The target is the chromosomal replication initiator DnaA C-terminal domain-containing protein from Aquimarina.

Target sequence: MEKIAGKEYSDLQQSIDKLIGKFGMQKAINIIRQLSGTIKVRKNKTQRLKLITVFVISEAFKIFEVEHKEVNGKITKEYKEARMASYHLINQYTRLSYNEIGKYFDQGKFGAYYHIKNCKEILSIPQFNKPFVGRYETLEENLIQFIAQIN

Starting nanobody, numbered sequentially along the chain: QVQLVESGGGLVQAGGSLRLSCAASGRTSSIYEVGWFRQAPGKEREIVGAILWRSGTAYYADSVRGRVTISRDYAQNTVYLQMNSLKPEDTAVYYCAADDDSSTDSGDDLFAFDYWGQGTQVTVSS

This is the structural model for those sequences.
């Protein structure tokens, strides 16, 4: 028996349903986690943010099929896309600063800013890059499932 | 711990070129990212671009893309801003700013640099 589903949880369930209706299932779960984590996360917030960040990066490299960072001195398309998707999702789900996120990719705050901006642009007109958007959505789904599993 | 001094500003005719320098002193071994900014009279400060110290990777604002190049010189602890095809609207005080490898912050503030120079004036005449 879940604690959230206690004996008189109907008001809670109605509120959750409103969040799902407004934001969709995946984003509603993220909102609930942010709200519920304040007291619990105080002791392991940093560890939790690192777990999320590492998961996004490693999962992005798997989904975007990144084999090499560079070929002939040029950064590969797969690496660029995985990095861009990672920047955006880490920024959205962790609230780490641009400088903190950038350091995971040997970049600074300007690198993080421009990659996040570009990611938002692509997502705003998804028909212009369906393969990227499809992989991005898979990555986000897997991230939300991962966040739901870590306590 | 890090001091920055801009130089190389001055008066130049439209269509001309100018090279600005940002000389770093103090604890320079920890420099991580250097940005160039500018502020015209009566306007907000704006981004010109930035460079990562170790890799030399540079980023440029759309307003100056194709006309500027940012580079660095390890031996002199100096970052350069080469500006070409100058226009009267490039008239501004130009600033460099730097972060070191211990800089951390929350949010998305591109202007949140730990160290700032005093600025150098660039005036582009028509």
């Amino acid at each position: 028996m879940e604690k959230i589903a206690g004996k008189e949880y109907s008001d809670l369930q109605q509120s959750i349903d409103k969040l799902i209706g407004k934001f969709g299932m995946q984003k509603a779960i993220n909102i609930i986690r942010q709200l519920s984590g304040t007291i619990k996360v105080r002791k392991n917030k940093t560890q939790r943010l690192k777990l999320i960040t590492v998961f996004v990066i490693s999962e992005a490299f798997k989904i975007f099929e990144v084999e090499h960072k560079e070929v002939n001195g040029k950064i590969t398309k797969e690496y660029k896309e995985a990095r861009m998707a990672s920047y955006h999702l880490i920024n959205q789900y962790t609230r780490l600063s641009y400088n903190e996120i950038g350091k995971y990719f040997d970049q600074g705050k300007f690198g993080a800013y421009y990659h996040i901006k570009n990611c938002k642009e692509i997502l705003s007109i998804p028909q212009f890059n369906k393969p990227f958007v499809g992989r991005y959505e898979t990555l986000e789904e897997n991230l939300i499932q991962f966040i739901a599993q870590i306590n | 711990q890090v001091q920055l001094v801009e130089s190389g500003g001055g008066l130049v005719q439209a269509g001309g070129s100018l090279r600005l320098s940002c000389a770093a002193s103090g604890r320079t071994s920890s420099i991580y990212e250097v940005g160039w900014f500018r502020q015209a009279p009566g306007k907000e400060r704006e981004i010109v671009g930035a460079i990562l110290w170790r890799s030399g990777t540079a980023y440029y604002a759309d307003s100056v893309r194709g006309r500027v190049t940012i580079s660095r010189d390890y031996a002199q602890n100096t970052v350069y801003l080469q500006m070409n095809s100058l226009k009267p609207e490039d008239t501004a005080v130009y600033y460099c700013a730097a972060d070191d490898d211990s800089s951390t912050d929350s949010g998305d503030d591109l202007f949140a640099f730990d160290y700032w120079g005093q600025g150098t004036q660039v005036t582009v005449s028509s």

All structures and binding effects here are model predictions, so experiments could show something different.

## Round 1: Tyr32Phe/Ala112Ser

The Tyr32Phe/Ala112Ser variant's engagement with the target is predicted to remain steady. In CDR1, Tyr32 lies against target Lys103 and Gln107 and hydrogen-bonds to the latter's backbone. Phenylalanine, lacking the hydroxyl, loses that bond and rests on target Gln107 and Gly108. In CDR3, Ser112 keeps alanine's hydrogen bond to target Lys109, which uses the binder's backbone. A new salt bridge between binder Asp108 and target Arg95 may offset the loss. The starting design remains the reference, the best design so far.

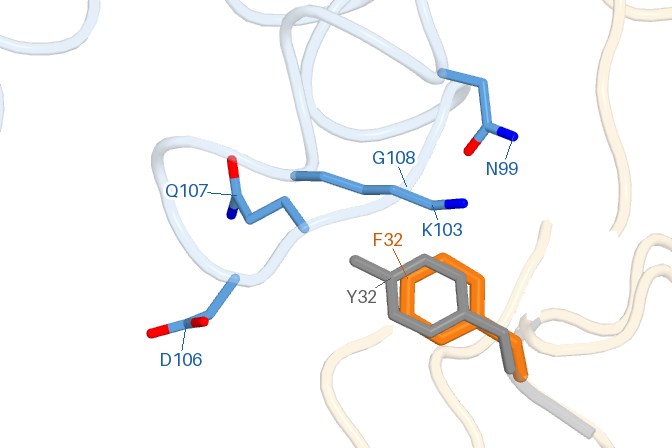
Tyr32Phe near target Lys103, Gln107 and Gly108, with the old side chain gray, the new one orange and target residues blue. These views use one predicted model apiece and draw its polar contacts as dashes; the description keeps to bonds found in a majority of the models.

## Round 2: Leu52Glu/Asp99Val

Under Leu52Glu/Asp99Val, the interface is expected to become neither stronger nor weaker. In CDR2, Glu52 preserves leucine's contact with target Gln107 and adds a hydrogen bond to the backbone of target Gly108. In CDR3, uncharged valine gives up Asp99's salt bridge to target Lys109. The gain and loss may cancel, and neither mutation is kept.

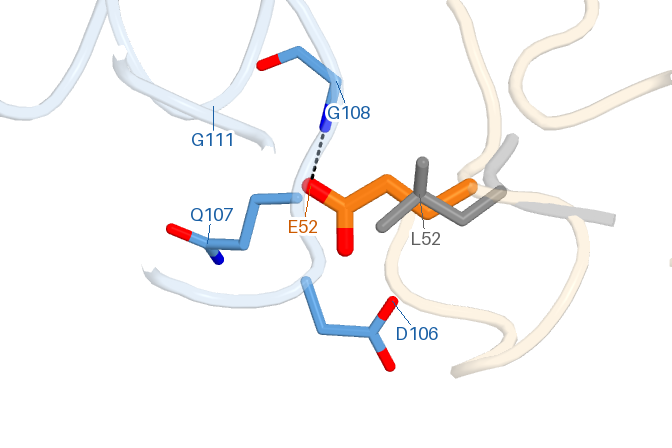
Leu52Glu beside target Asp106, Gln107, Gly108 and Gly111.

## Round 3: Thr57Asn

In the Thr57Asn variant, the binder's predicted hold on the target is essentially unchanged. Neither side chain makes a lasting target contact from this CDR2 position, which probably explains why one small polar residue can replace another. The reference keeps Thr57.

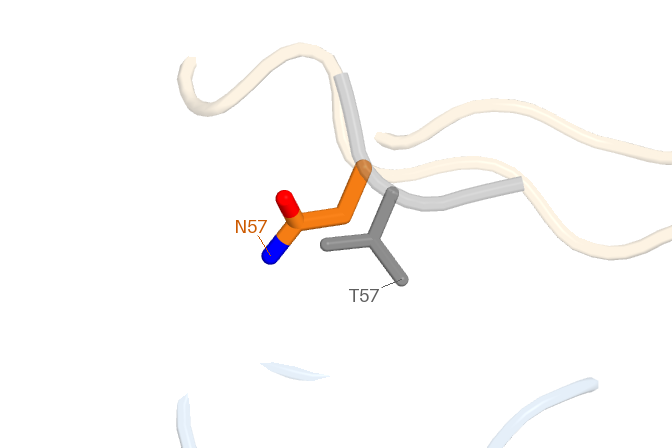
Thr57Asn, with no target residue near enough to draw.

## Round 4: Glu33Asp/Ser103Tyr/Ser106Gly

The Glu33Asp/Ser103Tyr/Ser106Gly variant's predicted engagement fades sharply. In the reference, CDR1's Glu33 sits against target Gly108 and hydrogen-bonds to the backbone of target Lys109. In CDR3, the Ser103 backbone bonds to target Asn99 and Lys103, while Ser106 only grazes target Ser97.

The variant cannot be placed reliably on the target, so explanations are tentative. Aspartate may be too short to reach, tyrosine may crowd the interface, or glycine may loosen the loop. All three are discarded.

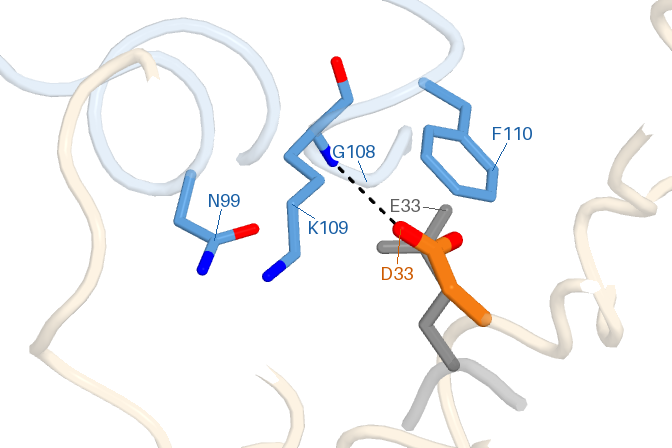
Glu33Asp with target Asn99, Gly108, Lys109 and Phe110.

## Round 5: Asp109Arg/Leu110Tyr/Phe113Tyr

Under Asp109Arg/Leu110Tyr/Phe113Tyr, the modelled interface becomes far weaker. In the reference CDR3, Leu110 and Phe113 both press against target Lys109 and Phe110, and binder Asp109 brushes that same lysine. Arginine could bring like charges together, and the tyrosines could push hydroxyls into a greasy patch. With no dependable model of the bound variant, the cause stays uncertain, and the reference stands.

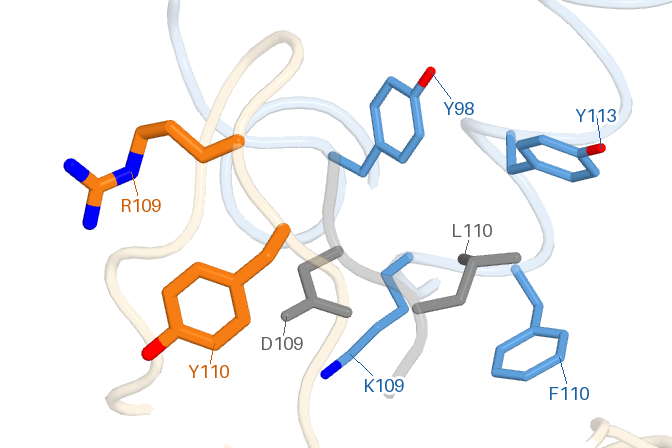
Leu110Tyr and Asp109Arg, overlaid on the reference pose, with target Tyr98, Lys109, Phe110 and Tyr113.

## Round 6: Ser55Asn

In the Ser55Asn variant, the binder's computed hold is about the same. Ser55 in CDR2 has no stable partner on the target, and the longer asparagine only just reaches target Asp106. Little seems to be lost or gained, and serine stays.

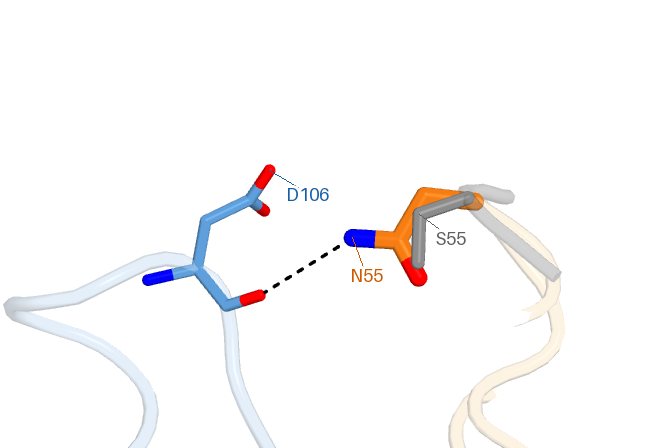
Ser55Asn near target Asp106.

## Round 7: Tyr32Arg

The Tyr32Arg variant's engagement is expected to hold steady. Arginine reproduces tyrosine's contact with target Lys103 and its hydrogen bond to the backbone of target Gln107, and adds a bond to target Asn99. The cost of placing a positive charge beside lysine may absorb that gain. The reference retains Tyr32.

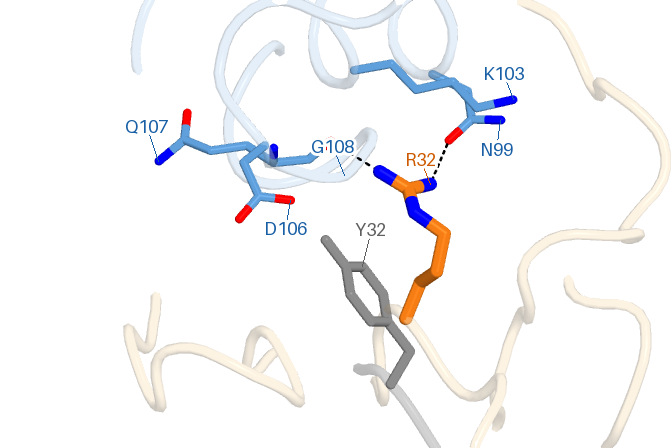
Tyr32Arg among target Asn99, Lys103 and Gln107.

## Round 8: Tyr32Asp/Asp108Tyr

Under Tyr32Asp/Asp108Tyr, the interface is predicted to become weaker. Asp32 forms a salt bridge with target Lys103 but gives up tyrosine's packing and its bond to the target Gln107 backbone. In CDR3, position 108 leaves target Tyr98 to lean on target Ser97 and bond to the backbone of target Arg95. Binder Leu52 also gains contact with target Gly108.

The new contacts apparently do not repay the lost ones, though either mutation could be responsible. Both are dropped.

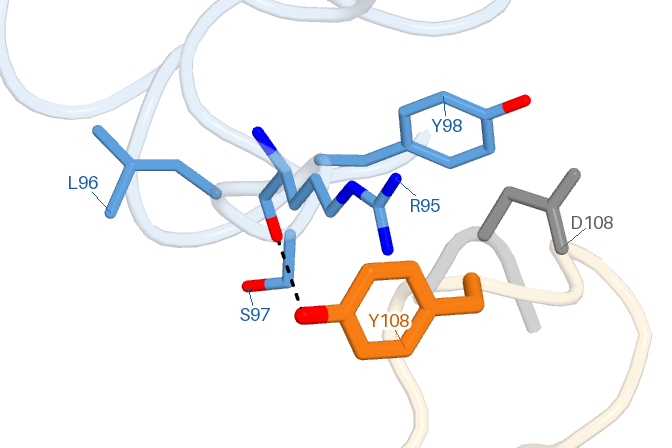
Asp108Tyr alongside target Arg95, Leu96, Ser97 and Tyr98.

## Round 9: Leu52Val/Tyr59Val/Phe111Leu

In the Leu52Val/Tyr59Val/Phe111Leu variant, the binder's predicted hold is stronger. In CDR2, Val52 still meets target Gln107. Val59 loses tyrosine's hydrogen bond to that glutamine and its contact with target Tyr114, but fits against target Gln107, Phe110 and Gly111. CDR3 position 111 has no consistent contact before or after.

Elsewhere, binder Ser55 and Thr57 gain hydrogen bonds to target Asp106, and framework Asp62 gains one to target Tyr114. Binder Asp105 loses a bond to target Ser97, and binder Phe113 separates from target Phe110. Smaller side chains may let CDR2 settle closer, although no single mutation can be credited. This variant becomes the reference.

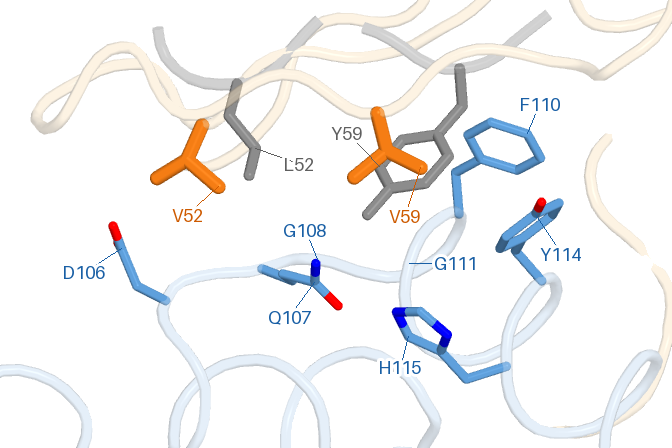
Tyr59Val and Leu52Val with target Asp106, Gln107, Phe110, Gly111 and Tyr114.

## Round 10: Ser55Asn

On the new reference, the Ser55Asn variant's predicted engagement fades. Ser55 now hydrogen-bonds to target Asp106, whereas asparagine merely skims it, and binder Thr57 loses its bond to that aspartate too. The mutation was neutral in round 6, probably because there were no such bonds to break, so tolerance at a position can depend on the rest of the design. Ser55 stays.

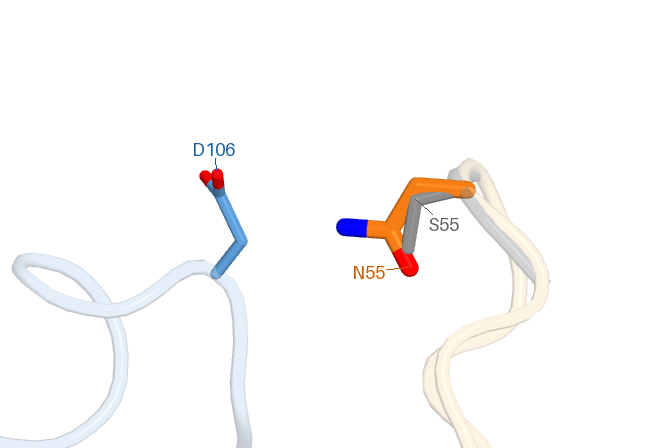
Ser55Asn next to target Asp106.

## Round 11: Glu33Tyr/Asp99Tyr/Ser106Trp

Under Glu33Tyr/Asp99Tyr/Ser106Trp, the interface is expected to become much weaker. In the reference, Glu33 bonds to the backbone of target Lys109 and Phe110, while Asp99 bonds to target Asn99 and pairs with the charge of target Lys109. Binder Ser106 has no regular partner.

No trustworthy bound structure emerges for the variant. Replacing both acids with bulky rings plausibly dismantles this polar anchor, though tryptophan may also interfere. The reference is unchanged.

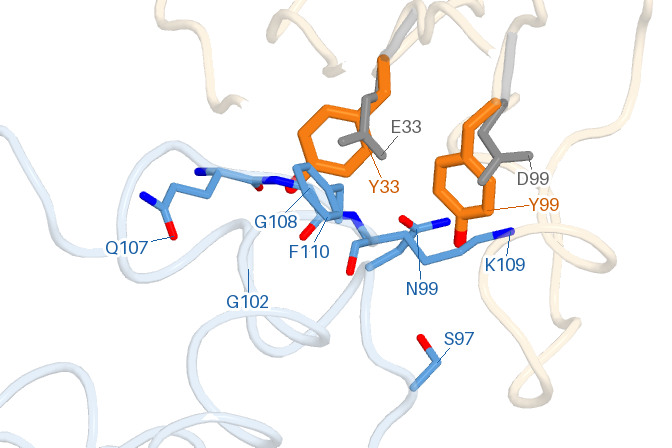
Glu33Tyr and Asp99Tyr, overlaid on the reference pose, with target Asn99, Gly108, Lys109 and Phe110.

## Round 12: Asp105Asn

In the Asp105Asn variant, the binder's modelled hold is effectively unchanged. In the current reference, CDR3's Asp105 forms a salt bridge with target Lys109, while neutral asparagine makes only glancing contact with target Ser97, Asn99 and Lys109. The bridge may be worth little because binder Asp99 already pairs with that lysine. The mutation is not adopted in this round.

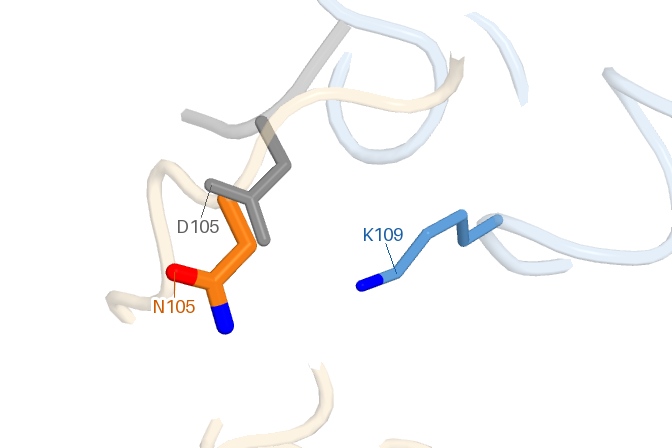
Asp105Asn near target Lys109.

## Round 13: Thr104Tyr

The Thr104Tyr variant's engagement is predicted to fade. Thr104 in CDR3 lightly touches target Ser97, and tyrosine finds no lasting partner. So small a contact change does not explain the result, though the ring might disturb the loop's shape. Threonine is retained.

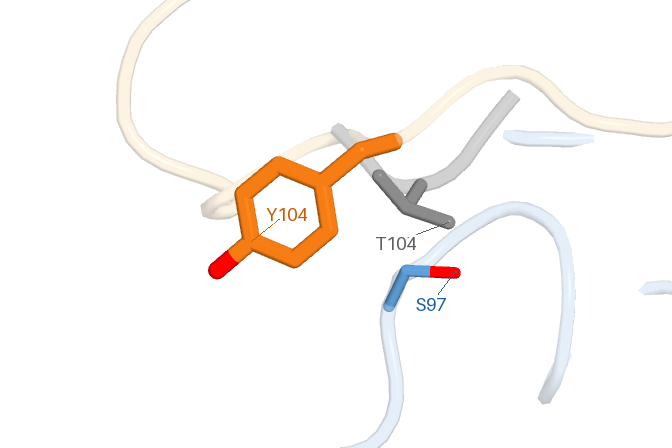
Thr104Tyr near target Ser97.

## Round 14: Leu110Gly

Under Leu110Gly, the computed interface becomes stronger. Binder Leu110 nestles against target Lys109, Phe110 and Tyr113, whereas glycine only brushes target Tyr98 and Lys109. These contacts alone do not account for the gain. With no side chain and more backbone freedom, glycine may relieve crowding or let neighbouring CDR3 residues fit better. The variant becomes the reference.

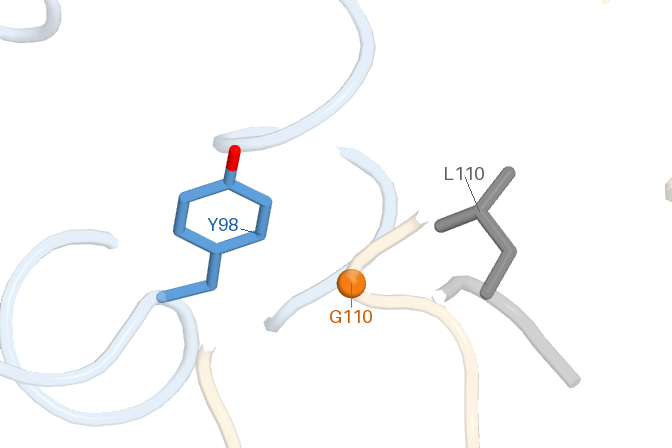
Leu110Gly near target Tyr98, with the previous binder overlaid on the new pose.

## Round 15: Val59Tyr/Asp101Glu

In the Val59Tyr/Asp101Glu variant, the binder's predicted hold is weaker. The restored Tyr59 keeps valine's packing partners and adds hydrogen bonds to the backbone of target Gly108 and Gly111. Binder Glu33 and Phe37 also gain contacts, including with target Phe110.

In CDR3, however, Asp101 has backbone bonds to target Asn99 and Lys103 and a salt bridge to that lysine, all of which the longer glutamate loses. Binder Asp62 also stops resting on target Tyr114. These losses may outweigh the gains, but the two mutations are not tested separately. Neither is kept.

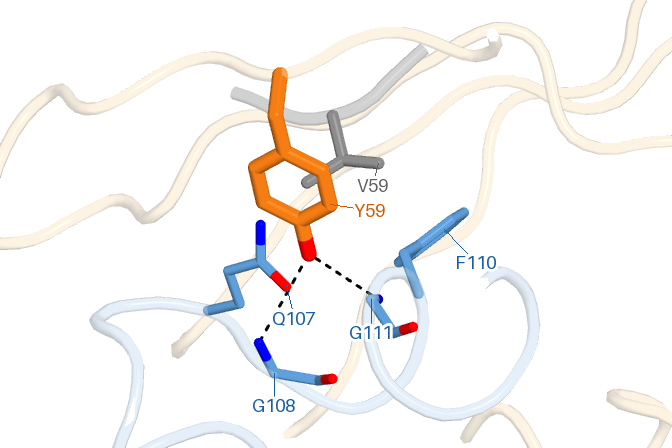
Val59Tyr with target Gln107, Gly108, Phe110 and Gly111.

## Round 16: Ala50Asp/Asp105Asn

The Ala50Asp/Asp105Asn variant's engagement is predicted to intensify. In CDR2, Asp50 keeps alanine's contact with target Phe110 and adds hydrogen bonds to the backbone of target Lys109 and Phe110. These residues begin a helix, where exposed backbone NH groups generally suit a carboxylate. Position 105 trades faint contacts with target Ser97 and Tyr98 for a bond from its backbone to target Lys109.

Framework Ala61 now meets target Phe110, and the binder's Ser103 backbone bonds to target Asn99. In exchange, the binder loses Tyr32's packing against target Gln107, Glu33's bond to target Phe110 and Asp101's salt bridge to target Lys103.

Asp105Asn alone was neutral in round 12, which hints that Asp50 matters, but that test used a different reference. The pair is carried forward together.

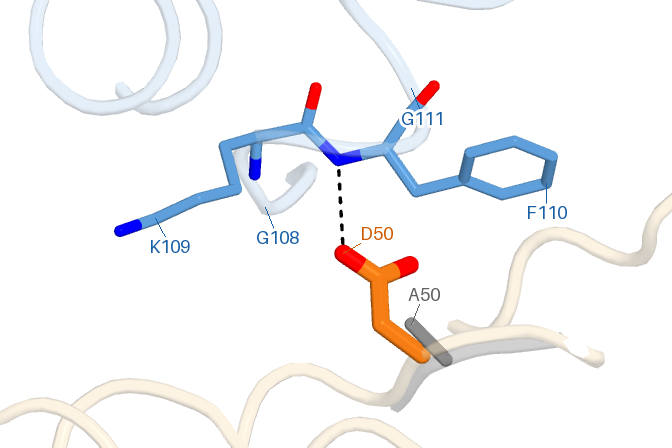
Ala50Asp with target Gly108, Lys109, Phe110 and Gly111.

## The resulting design

The best design carries Ala50Asp/Leu52Val/Tyr59Val/Asp105Asn/Leu110Gly/Phe111Leu. Its predicted binding is far better than that of the starting nanobody, and its interface is modelled with confidence.

Final sequence: QVQLVESGGGLVQAGGSLRLSCAASGRTSSIYEVGWFRQAPGKEREIVGDIVWRSGTAVYADSVRGRVTISRDYAQNTVYLQMNSLKPEDTAVYYCAADDDSSTNSGDDGLAFDYWGQGTQVTVSS

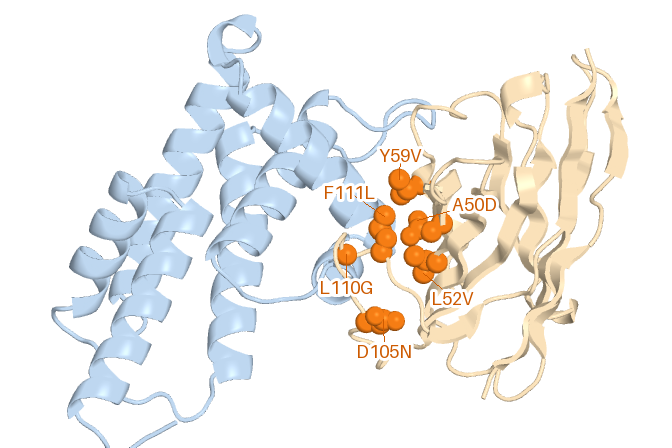
The whole final complex, with the target pale blue, the binder pale orange and side chains that differ from the start as orange spheres.

## What this target wants from a binder

The predictions favor acidic side chains around the helix that starts at target Lys109. Binder Glu33 and Asp50 accept hydrogen bonds from its backbone, Asp99 pairs with the lysine's charge, and the backbones of Asn105 and Ala112 bond to the same residue. Target Phe110 is met largely by nonpolar side chains: binder Ile47, Val59, Ala61 and Leu111. With glycine at binder position 110, Leu111 covers the target residues that Leu110 once touched.

In CDR2, the predictions favor compact valines at 52 and 59, adopted together with Leu111, and small hydroxyl side chains at 55 and 57 facing target Asp106. Binder Tyr32 and the Asp101 backbone engage target Lys103, while framework Asp62 holds target Tyr114.

The models argue against asparagine at binder position 55 once serine is bonded, tyrosine at 104, and the pairs Tyr32Asp/Asp108Tyr and Val59Tyr/Asp101Glu. The largest predicted losses come from combinations that add bulk to CDR3 while replacing Glu33 or putting a positive charge near target Lys109.